# Fitting a nanobody to a redoxin surface

How does a binder grip a surface where oily side chains sit among polar groups and exposed backbone? Covering hydrophobic surface usually helps, but burying a polar group costs energy unless something replaces its water. A redoxin domain-containing protein from Bacteroidaceae poses this problem at a site built mainly from loops and a helical stretch.

The target sequence: MKKYLCLMTFACLFSLIASGQEVIKMDRAMFLDKVFDYTQSQTWKYKGELPAIIDLYADWCGPCRRMAPVMQELAKEYAGKIVIYKINVDKEQELAALFGATSIPLFVLIPKEGEPQLIKGAADKALYVKAIEDFLLK

The starting nanobody: QVQLVESGGGLVQPGGSLRLSCAASGFSLFVFGMTWVRQAPGKGPEWIAVIYMFSSEPRTDSTKGRFTISRDNAKNTLYLQMTSLKPEDTALYYCAKFSLDYGEFEYRGPGTQVTVSS

In silico complex, binder last:
Amino acid sequence: MKKYLCLMTFACLFSLIASGQEVIKMDRAMFLDKVFDYTQSQTWKYKGELPAIIDLYADWCGPCRRMAPVMQELAKEYAGKIVIYKINVDKEQELAALFGATSIPLFVLIPKEGEPQLIKGAADKALYVKAIEDFLLK
Amino acid sequence: QVQLVESGGGLVQPGGSLRLSCAASGFSLFVFGMTWVRQAPGKGPEWIAVIYMFSSEPRTDSTKGRFTISRDNAKNTLYLQMTSLKPEDTALYYCAKFSLDYGEFEYRGPGTQVTVSS
């Protein structure tokens, strides 16, 4: 009953967000529900309560695999402050096309307010920490 | 029905500027990837620049820094701002909407002619 009991209160929602310290696998349905429903709106409006990072990756991508543990660390370090998702571009070709993910990994940084910014390619953790602090949490 | 109509081409002197427009109907320019392509006589198509939901980038070095892709979401119109035009920029210019396979155009317009000559 723990999970279902929390669905009815704001405090339970915060508990679910705080306990979810891992990178969250996202498909098209979850994107439409949690990020932006581009089937109903042509104007960007982020639906989430926390700033987000979306990691667009593929299983065959070596640099993507190297960045996966970095994203897991950031998800834990910034638990309750940001949410980190991952989208497999081979399974979510429509989402990949919308962001122009012709080269991976691609990271979509979604602030609470305003339009996203993109980071193309793998880099040191410090670059992502700076982007979180200076852009997402400013 | 999806439709793309280019305008703004014409005859211009070397060093001049033009702004091409691509009016779109039947879909949202904000959501879907869009591009400008040019084709000179006797040459294959040349992919100039691309714009996505949250980014844009040049695709051809020879126009980089001189040509800028942009859009107006309220008017559902794509633009190509061209400056420092050269005779080698003479071509048919058209806009295109990409399919999910980036190497193929799902829809394209009929194009607008740009001629750079003295």

Numbering runs sequentially along each chain, without an antibody scheme. Every change is made in the binder, on the parent sequence, meaning the best design so far. All structures and outcomes are computer predictions of binding, not measurements.

## 1. What does Gly33Pro do in CDR1?

With Gly33Pro, the modelled interface improves greatly. Glycine has no stable contact, whereas proline rests against target Leu98. Binder Phe98 also gains contact with target Ala97, although binder Met53 loses its backbone hydrogen bond to target Leu98. Proline may help by stiffening the loop while adding a little nonpolar surface. It joins the parent sequence.

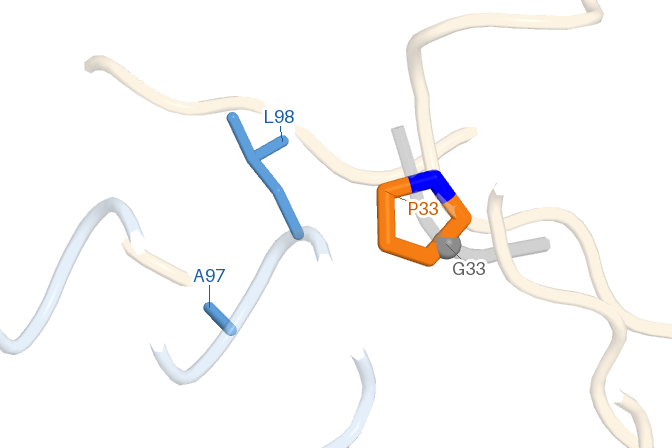
Gly33Pro, with the old residue in gray, the new in orange, and target Ala97 and Leu98 in blue. Only one of the repeated predictions is pictured each time, with dashes for its possible hydrogen bonds; some don't hold up in repeat predictions, and the text doesn't count them.

## 2. How does Phe54Leu fare in CDR2?

Phe54Leu is predicted to be strongly deleterious. Phenylalanine lies against target Trp44, Phe99, Glu115 and Pro116, but with leucine the binder cannot be placed reliably. Leucine is also hydrophobic, so the ring's broad, flat face is probably what matters.

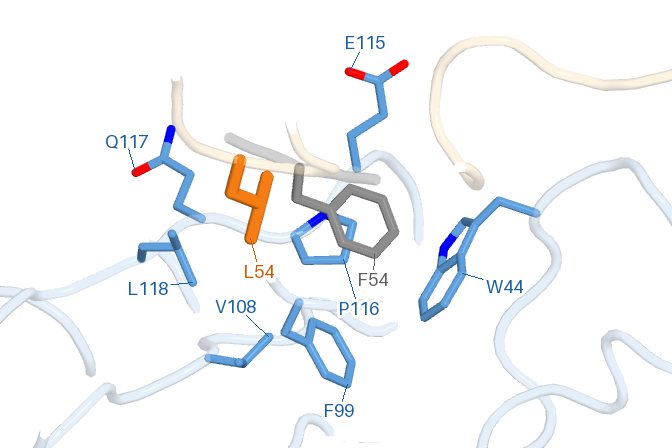
Phe54Leu among target residues including Trp44, Phe99, Glu115 and Pro116.

## 3. What follows from Val31Thr in CDR1?

The modelled interface deteriorates sharply with Val31Thr. Both side chains touch target Tyr38, and binder Met53 even regains its backbone hydrogen bond, so the contacts do not explain the loss. Threonine replaces a methyl group with a hydroxyl, which may be costly to shield from water here.

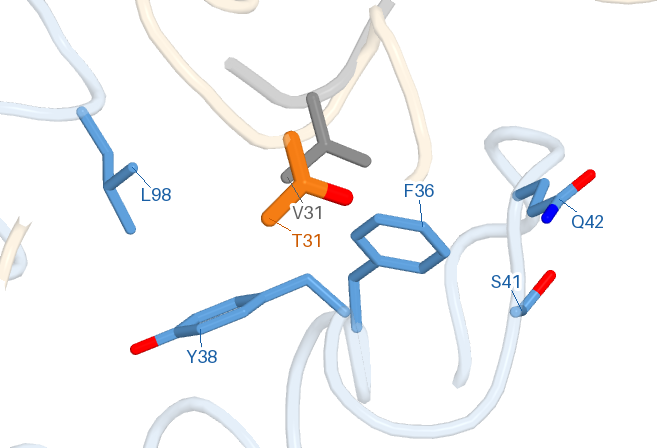
Val31Thr with target Phe36, Tyr38, Ser41, Gln42 and Leu98.

## 4. What is the effect of Phe54Val?

Phe54Val is predicted to be highly deleterious. In place of the ring's packing on target Trp44, Phe99, Glu115 and Pro116, there is no dependable binding arrangement at all. Short, branched valine presumably cannot span the surface that phenylalanine covers.

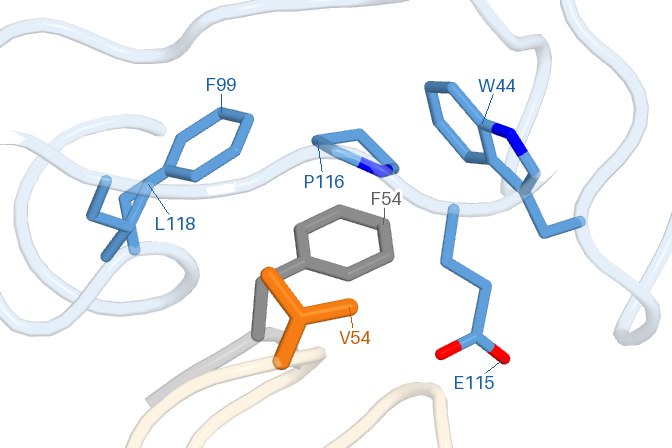
Phe54Val laid onto the parent's pose, near target Trp44, Phe99, Glu115, Pro116 and Leu118.

## 5. How does CDR3 respond to Gly103Leu?

Gly103Leu is predicted to be beneficial and is carried forward. Glycine has no lasting contact, while leucine reaches Gln93 on the target's helix. Even a polar residue like glutamine has methylene groups to pack against, which may account for the gain.

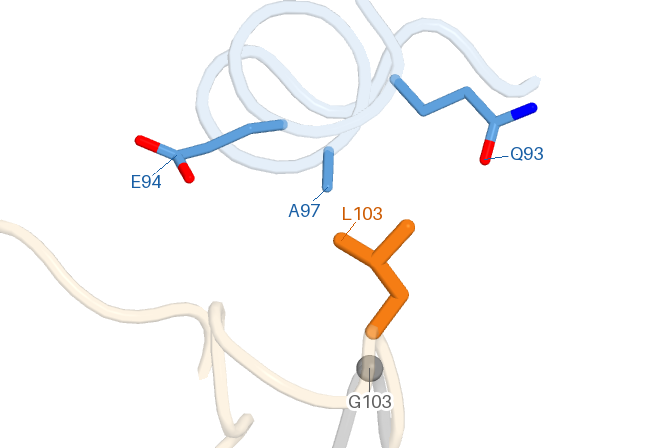
Gly103Leu beside target Gln93, Glu94 and Ala97.

## 6. What happens with Phe105Ile in CDR3?

Phe105Ile makes the modelled interface deteriorate. Neither residue holds a contact with the target, yet binder Phe98 loses target Ala97 and binder Leu103 loses target Gln93. This suggests that the ring supports the loop's shape and so positions its neighbours.

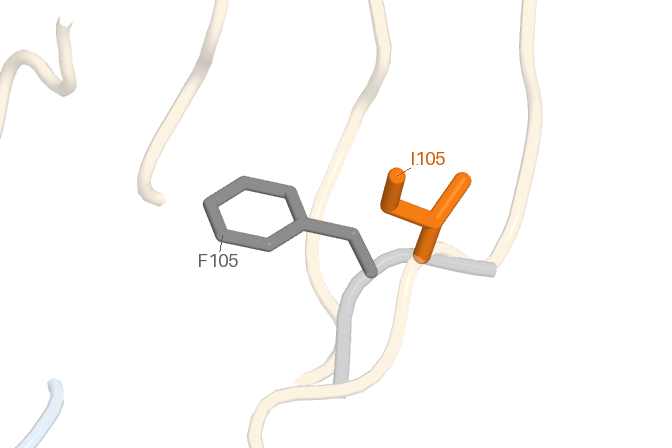
Phe105Ile, with no target residue near enough to draw.

## 7. What does Pro33Trp do?

The prediction for Pro33Trp is severely deleterious. Proline sits against target Leu98, whereas the tryptophan variant has no convincing placement. The bulky indole may crowd the interface, and proline's restraint on the backbone is gone too.

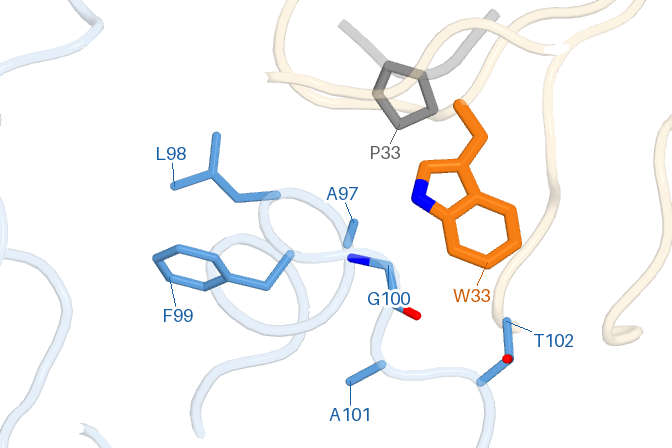
Pro33Trp alongside the target stretch from Ala97 to Thr102.

## 8. How do Tyr52Phe, Phe54Leu and Ser55Thr fare together?

With Tyr52Phe, Phe54Leu and Ser55Thr in CDR2, the modelled interface deteriorates greatly. Binder position 52 keeps target Phe99 and Gly100, but Leu54 leaves target Trp44, Phe99 and Glu115 and lies along Pro116, Gln117 and Leu118. Where binder Ser55 grazes target Phe99 and Leu118, threonine packs against Leu118 and Lys120 and hydrogen bonds to the lysine.

The whole binder shifts, and CDR1 gains some contacts but loses those with target Phe36 and Tyr38. Phe54Leu, damaging alone in step 2, is the likeliest cause, though the other changes are not tested separately.

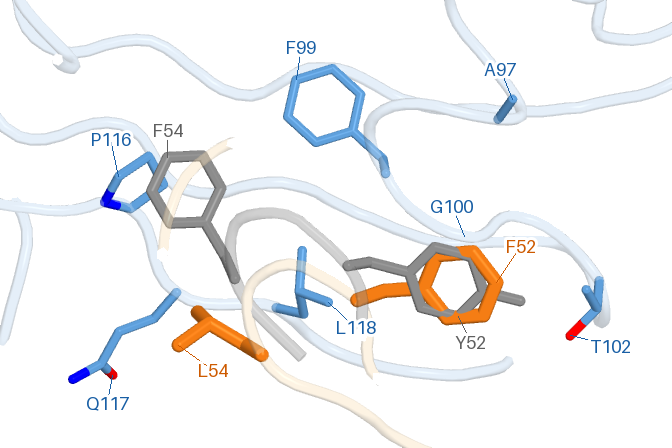
Phe54Leu and Tyr52Phe with target residues including Phe99, Gly100, Pro116 and Leu118.

## 9. How do Leu29Val, Phe32Asn and Asp101Ser fare together?

With Leu29Val and Phe32Asn in CDR1 and Asp101Ser in CDR3, the modelled interface improves, and all three enter the parent sequence. Of the old residues, only Phe32 brushes the target, at Gln42, and none of the new ones makes a stable contact. Elsewhere, binder Met53 gains target Phe36, and binder Leu100 gains target Tyr38 and Ala97. The loops may be settling more closely, but no single change can take the credit.

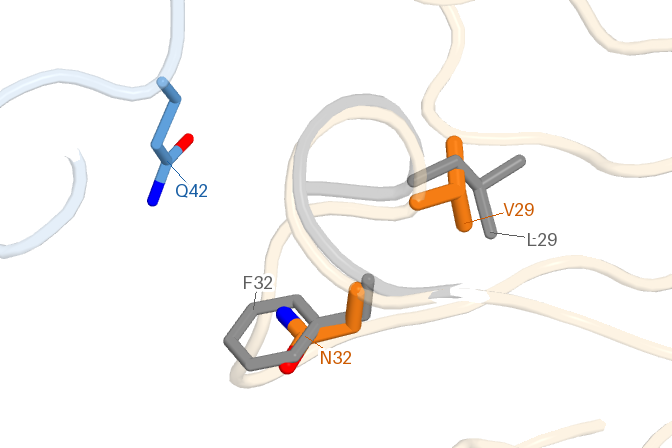
Phe32Asn and Leu29Val with target Gln42.

## 10. What comes of Leu103Arg?

Leu103Arg is predicted to be deleterious. Arginine keeps leucine's contact with target Gln93 and adds a hydrogen bond to it. That bond may not repay the cost of ordering a long, charged side chain and removing some of its water.

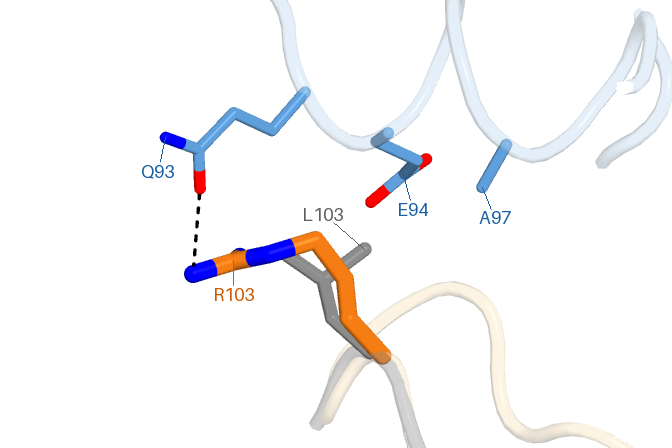
Leu103Arg near target Gln93, Glu94 and Ala97.

## 11. How does CDR2 respond to Tyr52Arg?

Tyr52Arg brings a large deterioration in the modelled interface. Tyrosine covers target Phe99 and Gly100; arginine keeps only Gly100 and hydrogen bonds to the backbone of target Ala97. Binder Glu57 also loses its hydrogen bond to target Thr102, and binder Leu100 parts from target Tyr38. The new bond seems a poor trade for aromatic packing.

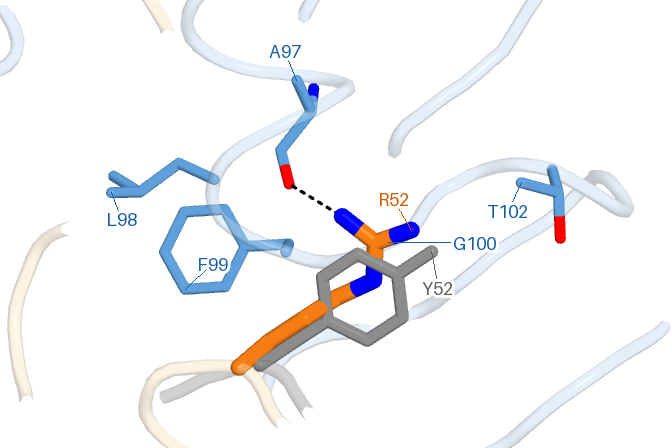
Tyr52Arg with target Ala97, Leu98, Phe99, Gly100 and Thr102.

## 12. What is the effect of Phe98Tyr in CDR3?

Phe98Tyr is predicted to be roughly neutral, so the parent sequence keeps phenylalanine. Either ring rests on target Ala97, and the added hydroxyl appears to be tolerated without finding a partner.

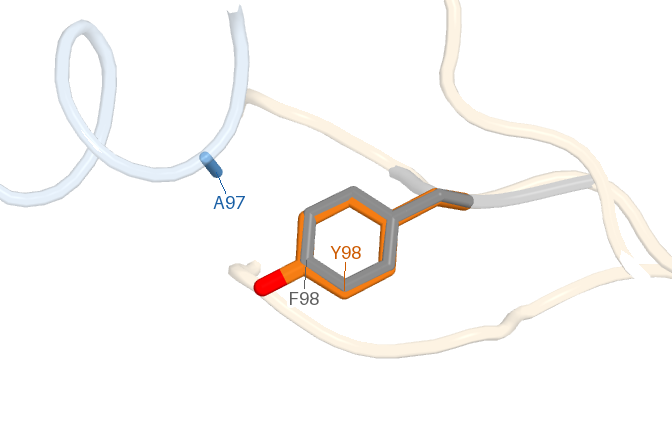
Phe98Tyr next to target Ala97.

## 13. What happens with Leu100Asp in CDR3?

The modelled interface deteriorates steeply with Leu100Asp. Leucine touches target Tyr38, Glu94, Ala97 and Leu98, and aspartate holds none of them. Binder Phe98 and Leu103 lose their contacts too, although binder Met53 recovers its backbone hydrogen bond. A carboxylate probably suits this largely nonpolar patch poorly and may be repelled by target Glu94.

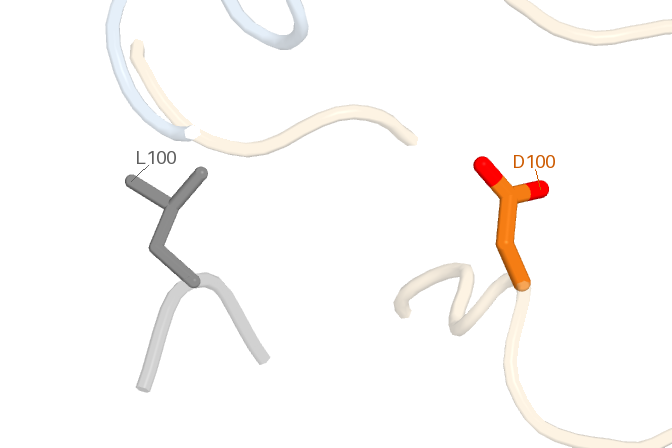
Leu100Asp, with the old binder laid onto the new pose and no target residue close enough to draw.

## 14. What follows from Ser28Glu in CDR1?

Ser28Glu comes out as deleterious in the prediction. Both residues meet target Gln42, which binder Val31 now touches as well. These contacts offer no clear reason for the decline.

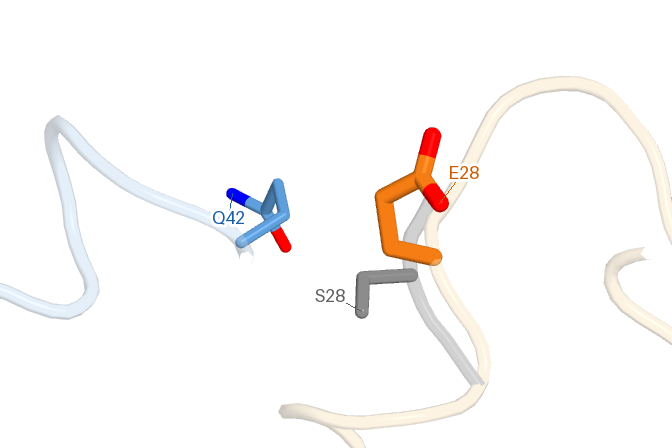
Ser28Glu beside target Gln42.

## 15. How do Ser28Gln, Phe30Ile and Pro33Met fare together?

Together, Ser28Gln, Phe30Ile and Pro33Met are predicted to be strongly deleterious. In the parent sequence, Ser28 meets target Gln42, Phe30 lies against target Phe36 and Trp44, and Pro33 now only skims target Ala97. The variant cannot be positioned with confidence. Losing the aromatic ring or proline's rigidity could be responsible, but the three effects cannot be separated.

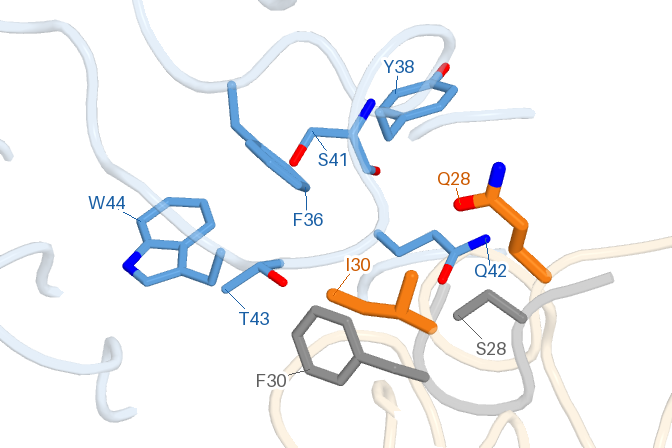
Phe30Ile and Ser28Gln with target residues including Phe36, Tyr38, Gln42 and Trp44.

## What does this target want from a binder?

The best design is the one from step 9, carrying Leu29Val, Phe32Asn, Gly33Pro, Asp101Ser and Gly103Leu. Its interface is confidently modelled and ranks far above that of the starting nanobody.

Its sequence: QVQLVESGGGLVQPGGSLRLSCAASGFSVFVNPMTWVRQAPGKGPEWIAVIYMFSSEPRTDSTKGRFTISRDNAKNTLYLQMTSLKPEDTALYYCAKFSLSYLEFEYRGPGTQVTVSS

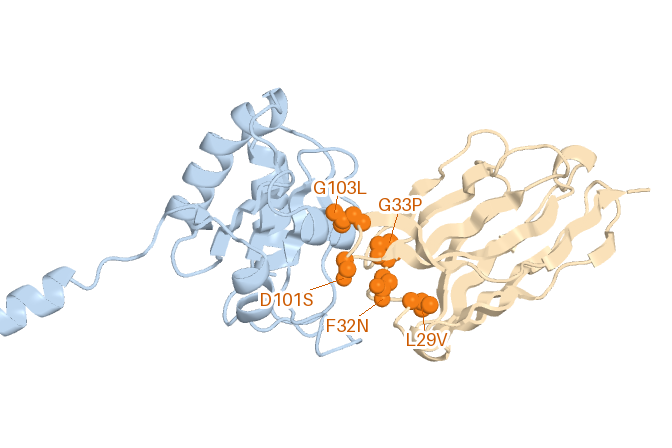
The final complex, with the target in pale blue, the binder in pale orange and side chains that differ from the start as orange spheres.

The predictions favor an aromatic and aliphatic core drawn from all three CDRs. Binder Phe54 covers target Trp44, Phe99, Glu115 and Pro116, and binder Tyr52 covers target Phe99 and Gly100; both positions do best with a ring. Binder Val31, on target Tyr38, and binder Leu100, bridging that tyrosine and the helix, do best as nonpolar residues. Binder Phe30 and Met53 complete the core around target Phe36, though neither is varied alone.

Around that core, the favored binder has proline at 33, leucine at 103, either phenylalanine or tyrosine at 98, and serine rather than glutamate at 28. It keeps Phe105, probably as loop support, and its Glu57 hydrogen bonds to target Thr102.

The predictions argue against smaller aliphatic residues at binder position 54, great bulk at 33, polarity at 31, negative charge at 100 and arginine at 52 or 103. On this surface, they consistently favor keeping hydrophobic packing over exchanging it for an extra hydrogen bond.